# Changes to an antibody Fv against a Dickeya helix-turn-helix domain-containing protein

Target sequence: MKFHDDIVMDLKKWIASNLSEKIVIDVISERSGYSKWYVQRLFRKVTGITLATYVRQQRLSKASCELINTNHTIAYIALQNGFADQQTFHRVFARYYKQAPSKWRKNQSAGRG

Starting Fv: VH: QVQLTESGPGLVAPSQSLSITCTVSGFSLTDYALHWVRQPPGKGLEWLVVISFGGSTGYNSALKSRLSISKDNSKSQVFLKMNSLQTDDTAMYYCARGYGTSYWGQGTTLTVSS VL: DIELTQSPATLSVTPGDSVSLSCRASQSVGNVLHWYQQKSHESPRLLIKYASELESGIPSRFSGSGSGTDFTLSINSVETEDFGMYFCQQTYSPPYTFGGGTKLEIK

Folding the sequences together gives this model.
Amino acid sequence: MKFHDDIVMDLKKWIASNLSEKIVIDVISERSGYSKWYVQRLFRKVTGITLATYVRQQRLSKASCELINTNHTIAYIALQNGFADQQTFHRVFARYYKQAPSKWRKNQSAGRG
Amino acid sequence: QVQLTESGPGLVAPSQSLSITCTVSGFSLTDYALHWVRQPPGKGLEWLVVISFGGSTGYNSALKSRLSISKDNSKSQVFLKMNSLQTDDTAMYYCARGYGTSYWGQGTTLTVSS
Amino acid sequence: DIELTQSPATLSVTPGDSVSLSCRASQSVGNVLHWYQQKSHESPRLLIKYASELESGIPSRFSGSGSGTDFTLSINSVETEDFGMYFCQQTYSPPYTFGGGTKLEIK
Repeated sequence: MKFHDDIVMDLKKWIASNLSEKIVIDVISERSGYSKWYVQRLFRKVTGITLATYVRQQRLSKASCELINTNHTIAYIALQNGFADQQTFHRVFARYYKQAPSKWRKNQSAGRG
Repeated sequence: QVQLTESGPGLVAPSQSLSITCTVSGFSLTDYALHWVRQPPGKGLEWLVVISFGGSTGYNSALKSRLSISKDNSKSQVFLKMNSLQTDDTAMYYCARGYGTSYWGQGTTLTVSS
Repeated sequence: DIELTQSPATLSVTPGDSVSLSCRASQSVGNVLHWYQQKSHESPRLLIKYASELESGIPSRFSGSGSGTDFTLSINSVETEDFGMYFCQQTYSPPYTFGGGTKLEIK
């Protein structure tokens, strides 16, 4: 119980620190010392969500902050957060945050004190 | 390139403890997990234990009470300790990186005999 | 623990023969099964990962098939360098058990 939580917590921290990189299950397996199948089941058991969903959520969260805090293009932010292109990023971001990335930036940036 | 090298005492008396070391090069222990696997003479392979990149461990439950694994990332070394040795612990001991990979050490022989 | 049963225990063949080695799991391991070759006084050598993926540098005469509980390693036209021990390993669930092995020997 506790040591399963420890491995998953280490993986969550590593994922959060490596969002711009290609995160593949082979790398997760090699780092954790568990097989591809076992590590995915363990991650889901401990967190309640899949590894893929966690990675996507973390990328979207980072991108949402970059939209507010930088003047980088939406295309640049999409690529820096591991999305294949701006169209894919737009679709996934809008589904998750219920706003297009450009509206998110406009509604949330710079005017807050 | 990736290399793993086991070293150990060779011969140990029954009831004593084993300490063997896997020294690695070509990769960082902060990036990869390592496993220990043993093979008694003329017999098959038995998975023993894993240590993850972050230091978390998983043990073969049949041997868990006698095994411990630790590492020193700065020295690129992984340590296996086994207590209460018996003659049937006589085996070749391998360290390996990953599953479905070809990175195995050459092994070190442990003989448990009076 | 997931038990892996390899058969036959020994397989005697002449170079040029084609052979199949069996590994049966006590419960489903999906495709999470690997095959290793081990020659005398050597470390295991990975041949096939995830039931059917040929490892880089392994001759194409080796192939793997199967899923669930029944797996096969095939060697098309055995060469003299292929004689030795063959082991399967599941990494579906800890402990990551190995089969007892099949000895491939010259007839």

Binder residues are labelled heavy or light, and unlabelled residues belong to the target. Numbering is sequential along each chain. Initially, the heavy chain covers helical residues I7, D10, L11 and W14 and the stretch from E30 to G33. The light chain meets loop residues Y34 and S35 and helical residues K36, W37, Y38 and R41. All structures and binding outcomes are computed, not measured in the laboratory.

Design 1. With Y to H at heavy position 32, predicted affinity roughly matches that of the starting Fv, which remains the reference. Histidine keeps this CDR-H1 position packed against E30 and adds a hydrogen bond to it, without evident benefit.

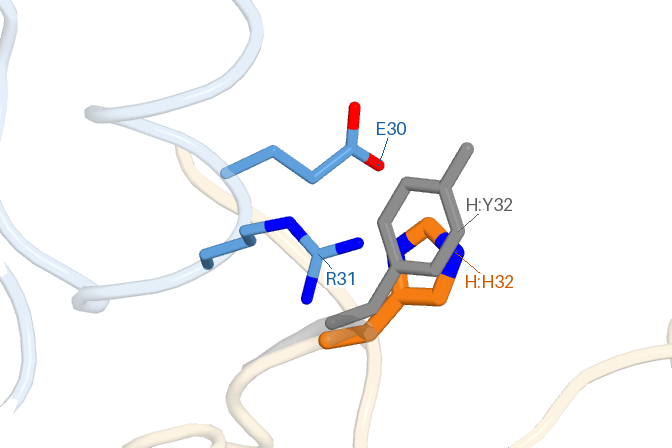
Y to H at heavy position 32 beside E30 and R31, with the old side chain gray, the new one orange and target residues blue. Throughout, dashed lines are the polar contacts of just the one model drawn; the text follows the consensus of the predictions, so the two can differ.

Design 2. Our model suggests that T to A at heavy position 57 enhances recognition of the target. The CDR-H2 threonine only grazes F3 and Y34, and alanine grazes F3 alone, so the contacts do not explain the gain. This design becomes the reference.

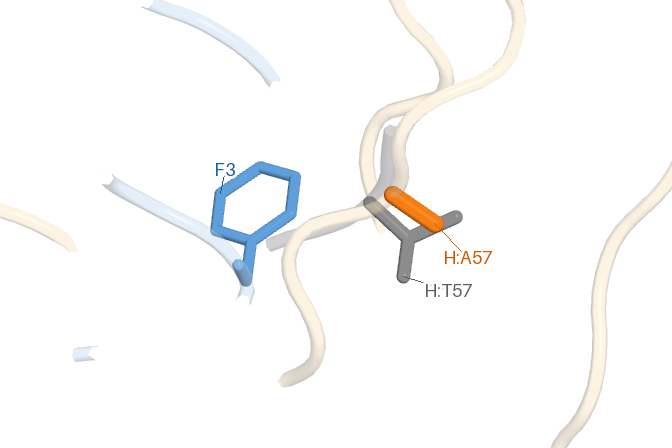
T to A at heavy position 57, with target F3.

Design 3. Per the model, Y to L at heavy position 99 probably does not alter affinity. Leucine retains the packing of this CDR-H3 residue against Y34 and S35 and also reaches G33, suggesting that the aromatic ring is dispensable. The reference stands.

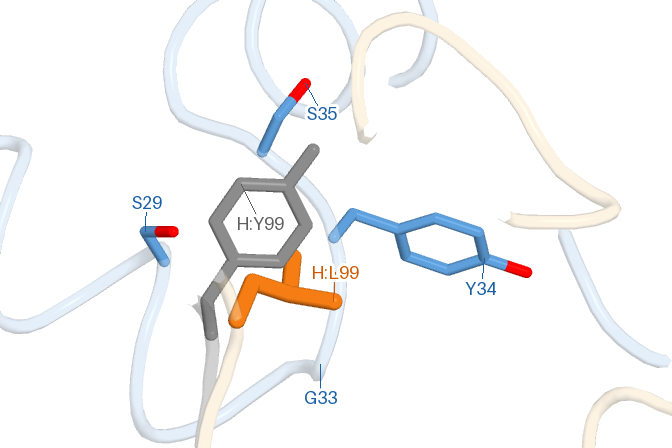
Y to L at heavy position 99, with target S29, G33, Y34 and S35.

Design 4. With Y to S at heavy position 99 and S to T at light position 93, predicted affinity increases. The small heavy S99 merely brushes S29 and G33 to S35, while light T93 in CDR-L3, with its extra methyl, turns a marginal contact with Y38 into packing. Elsewhere, heavy A33 settles against S32, heavy S52 hydrogen-bonds to D10, and heavy S56 bonds to the D6 backbone. Neither change can be credited alone, and both enter the reference.

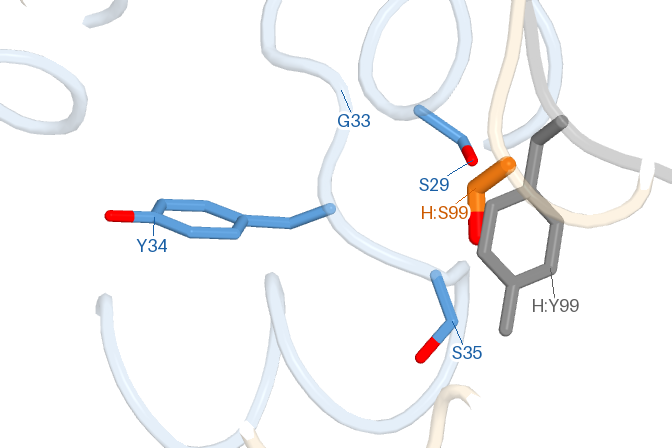
Y to S at heavy position 99, with target S29, G33, Y34 and S35.

Design 5. Our model suggests that A to R at heavy position 33, with S to L at heavy position 52, severely hinders recognition. In the reference, heavy A33 makes a backbone hydrogen bond with E30 and lies against S32, while heavy S52 contacts I7 and S32 and bonds to D10. The variant cannot be placed reliably. Larger side chains may crowd this close approach, and leucine lacks a hydroxyl for D10.

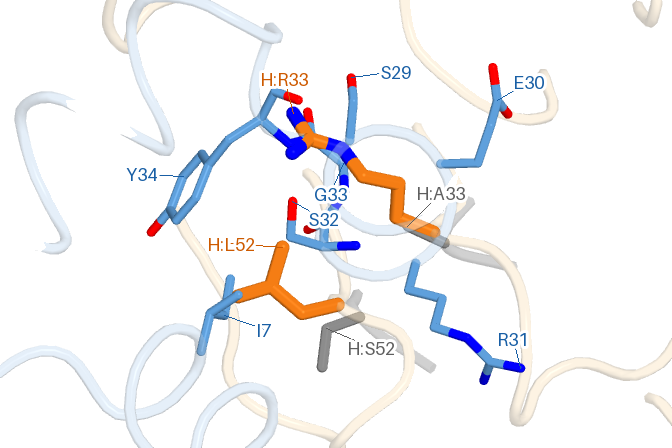
A to R at heavy position 33 and S to L at heavy position 52, overlaid on the reference pose, with target I7 and S29 to Y34.

Design 6. Per the model, F to D at heavy position 53, with P to V at light position 94, probably lowers affinity sharply. Heavy F53 rests against D10, L11, W14 and R31, and light P94 against Y38. No dependable arrangement emerges for the variant. Aspartate would give up aromatic packing and bring negative charge near D10, although its effect is not separated from that of valine.

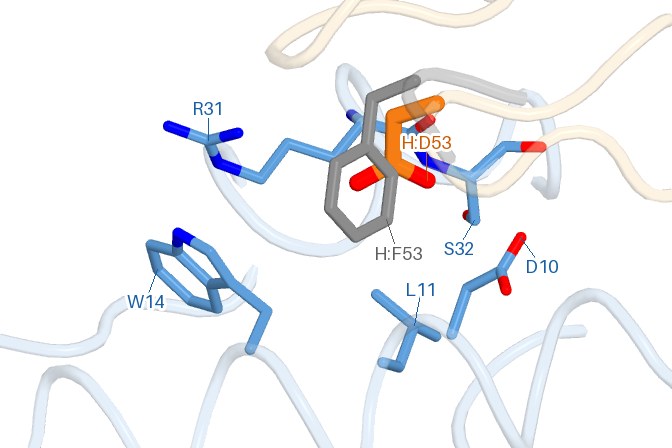
F to D at heavy position 53, overlaid on the reference pose, with target D10, L11, W14 and R31.

Design 7. With P to A at light position 94, predicted affinity decreases. Alanine makes no lasting contact where the proline ring met Y38. Heavy S99 gains a hydrogen bond to S29, but heavy A33 leaves S32, and heavy S52 and S56 lose bonds to D10. The ring may help seat the Fv as a whole.

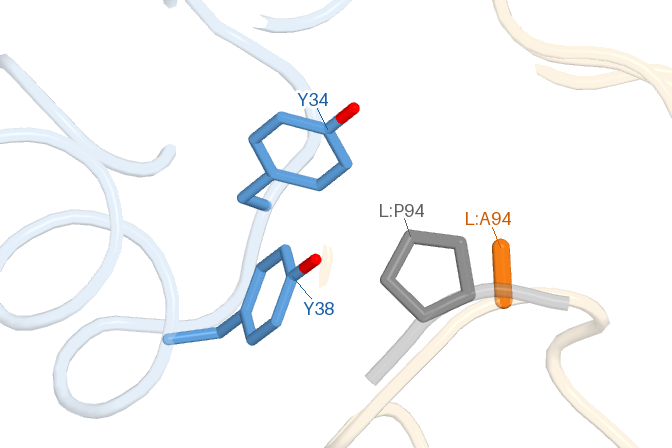
P to A at light position 94, with target Y34 and Y38.

Design 8. Our model suggests that T to G at light position 91 hinders recognition. Its backbone hydrogen bond to S35 survives, yet the same heavy-chain contacts with S32 and D10 disappear as in design 7. Glycine may act indirectly by making CDR-L3 more flexible.

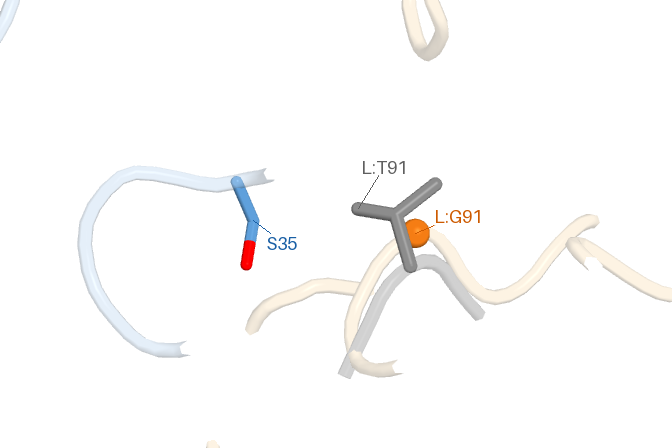
T to G at light position 91, with target S35.

Design 9. Per the model, Y to F at light position 50 probably lowers affinity. The CDR-L2 ring still lies against K36, but without its hydroxyl it cannot hydrogen-bond to that residue's backbone, a plausible cause of the decline. Light Y96 gains a bond to the S35 backbone, while the same heavy-chain contacts with S32 and D10 are again lost.

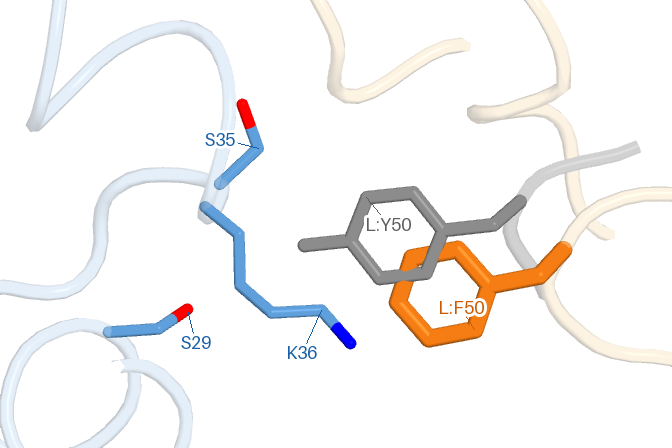
Y to F at light position 50, with target S29, S35 and K36.

Design 10. With Y to K at light position 92, predicted affinity decreases. Both side chains contact W37, but heavy A33 parts from S32, and heavy S52 and S56 lose hydrogen bonds to D10 and D6, respectively. Positive charge may be poorly suited to a position near R41.

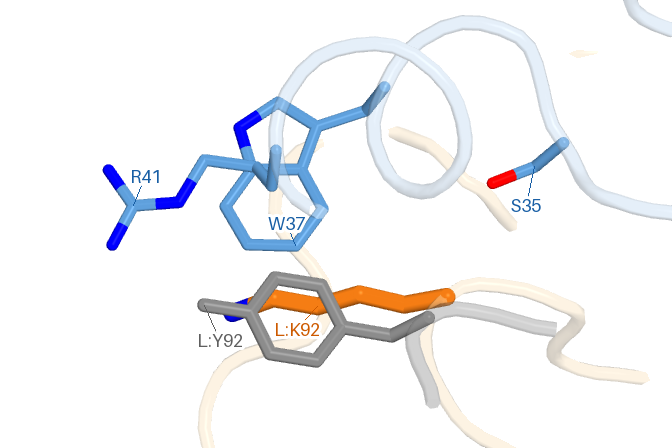
Y to K at light position 92, with target S35, W37 and R41.

Design 11. Our model suggests that F to Y at heavy position 53, with P to A at light position 94, greatly hinders recognition. The variant has no trustworthy placement. The alanine alone costs less in design 7, so the tyrosine probably adds to the loss, perhaps because its hydroxyl fits poorly against L11 and W14.

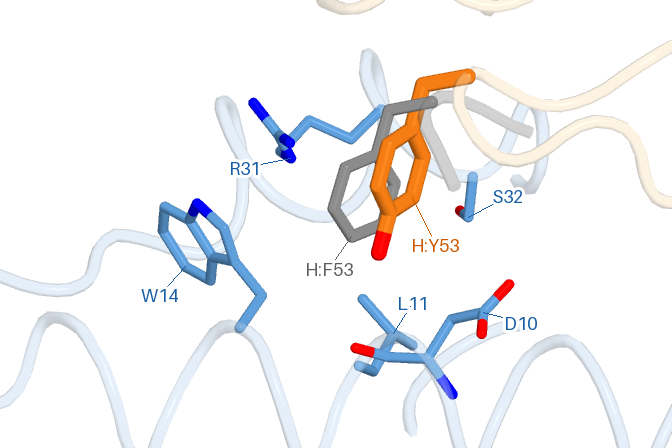
F to Y at heavy position 53, overlaid on the reference pose, with target D10, L11, W14 and R31.

Design 12. Per the model, A to E at heavy position 33, with T to F at light position 93, probably lowers affinity steeply. The modelled complex is too uncertain to assign contacts. Glutamate could crowd S32 or repel E30, and phenylalanine could be too bulky beside Y38. Either or both may be responsible.

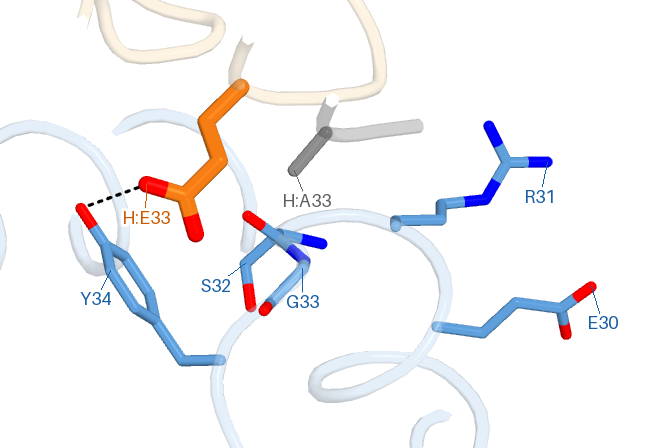
A to E at heavy position 33, overlaid on the reference pose, with target E30 to Y34.

Design 13. With P to G at light position 94 and Y to P at light position 96, predicted affinity roughly matches the reference, which is retained. Light G94 only skims Y38, and light P96 loses the tyrosine's packing against Y34. New hydrogen bonds from heavy S99 to S29 and E30 may compensate. Light P94 thus appears replaceable in some settings.

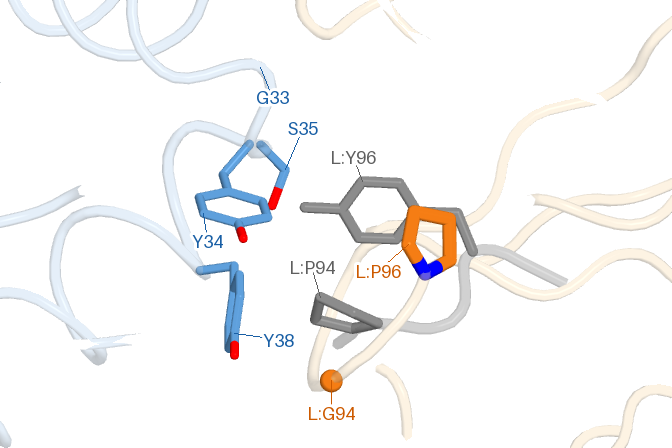
P to G at light position 94 and Y to P at light position 96, with target G33, Y34, S35 and Y38.

Design 14. Our model suggests that V to D at light position 32 enhances recognition. The CDR-L1 aspartate keeps valine's contact with W37 and adds a hydrogen bond to S35 and a salt bridge with R41, suggesting that negative charge suits this basic helix. Light N31 and Y50 gain contacts with W37, and light E53 forms a salt bridge with K36. These gains apparently outweigh lost packing of heavy D31 on R31, light Y92 on W37 and light T93 on Y38. This design becomes the reference.

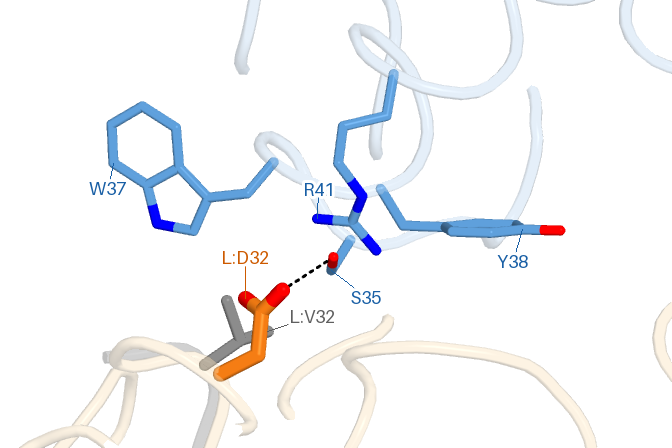
V to D at light position 32, with target S35, W37, Y38 and R41.

Design 15. Per the model, S to T at heavy position 52, with P to E at light position 94, probably lowers affinity. Heavy T52 still meets I7 and S32 but no longer bonds to D10. Light E94 exchanges Y38 packing for contact with Y34 and hydrogen bonds to target H4 and Y34, while light N31 loses its bond to W37. The new bonds seem not to repay the losses, though neither change is isolated.

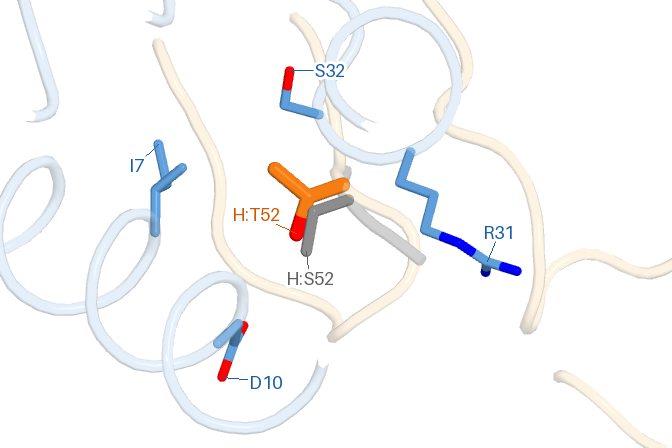
S to T at heavy position 52, with target I7, D10, R31 and S32.

Design 16. With G to F at heavy position 54, predicted affinity decreases. Glycine scarcely reaches D10, whereas phenylalanine packs against D10 and K13. However, neighbouring heavy F53 loses contact with L11, so the added ring may disturb a more valuable hydrophobic fit.

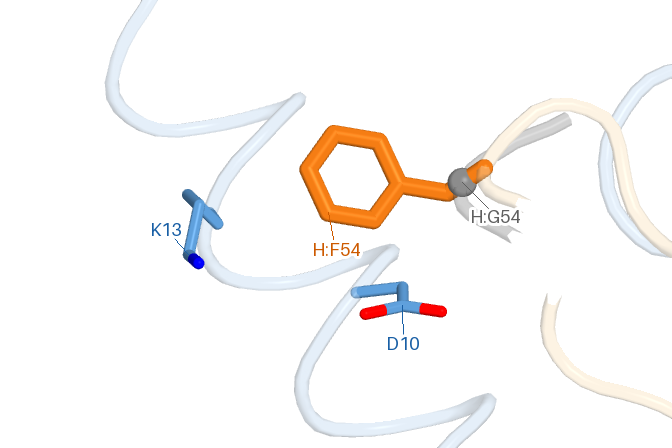
G to F at heavy position 54, with target D10 and K13.

Design 14 is the best overall, with predicted binding far better than at the start and an interface modelled with moderate confidence. It carries T to A at heavy position 57, Y to S at heavy position 99, V to D at light position 32 and S to T at light position 93.

Final Fv: VH: QVQLTESGPGLVAPSQSLSITCTVSGFSLTDYALHWVRQPPGKGLEWLVVISFGGSAGYNSALKSRLSISKDNSKSQVFLKMNSLQTDDTAMYYCARGSGTSYWGQGTTLTVSS VL: DIELTQSPATLSVTPGDSVSLSCRASQSVGNDLHWYQQKSHESPRLLIKYASELESGIPSRFSGSGSGTDFTLSINSVETEDFGMYFCQQTYTPPYTFGGGTKLEIK

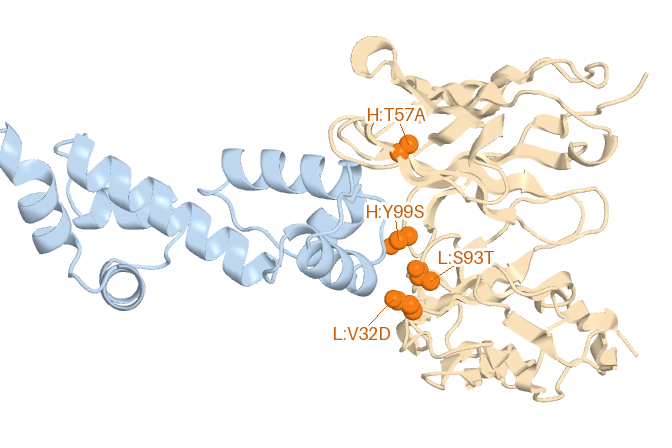
The final complex, with the target pale blue, the binder pale orange and side chains that differ from the start as orange spheres.

On the heavy chain, the predictions favor phenylalanine at 53 against L11 and W14, supported by small residues: alanine at 33 beside E30 and S32, serines at 52 and 56 bonding to D10, glycine at 54 and alanine at 57. Heavy position 99 needs no aromatic ring. On the light chain, they favor aspartate at 32 facing R41, glutamate at 53 facing K36, a tyrosine hydroxyl at 50, threonine at 91 and, in most settings, proline at 94 against Y38. They disfavor lysine at light position 92 and bulk at heavy position 54. Paired changes argue more tentatively against enlarging heavy positions 33 and 52 or making heavy position 53 more polar.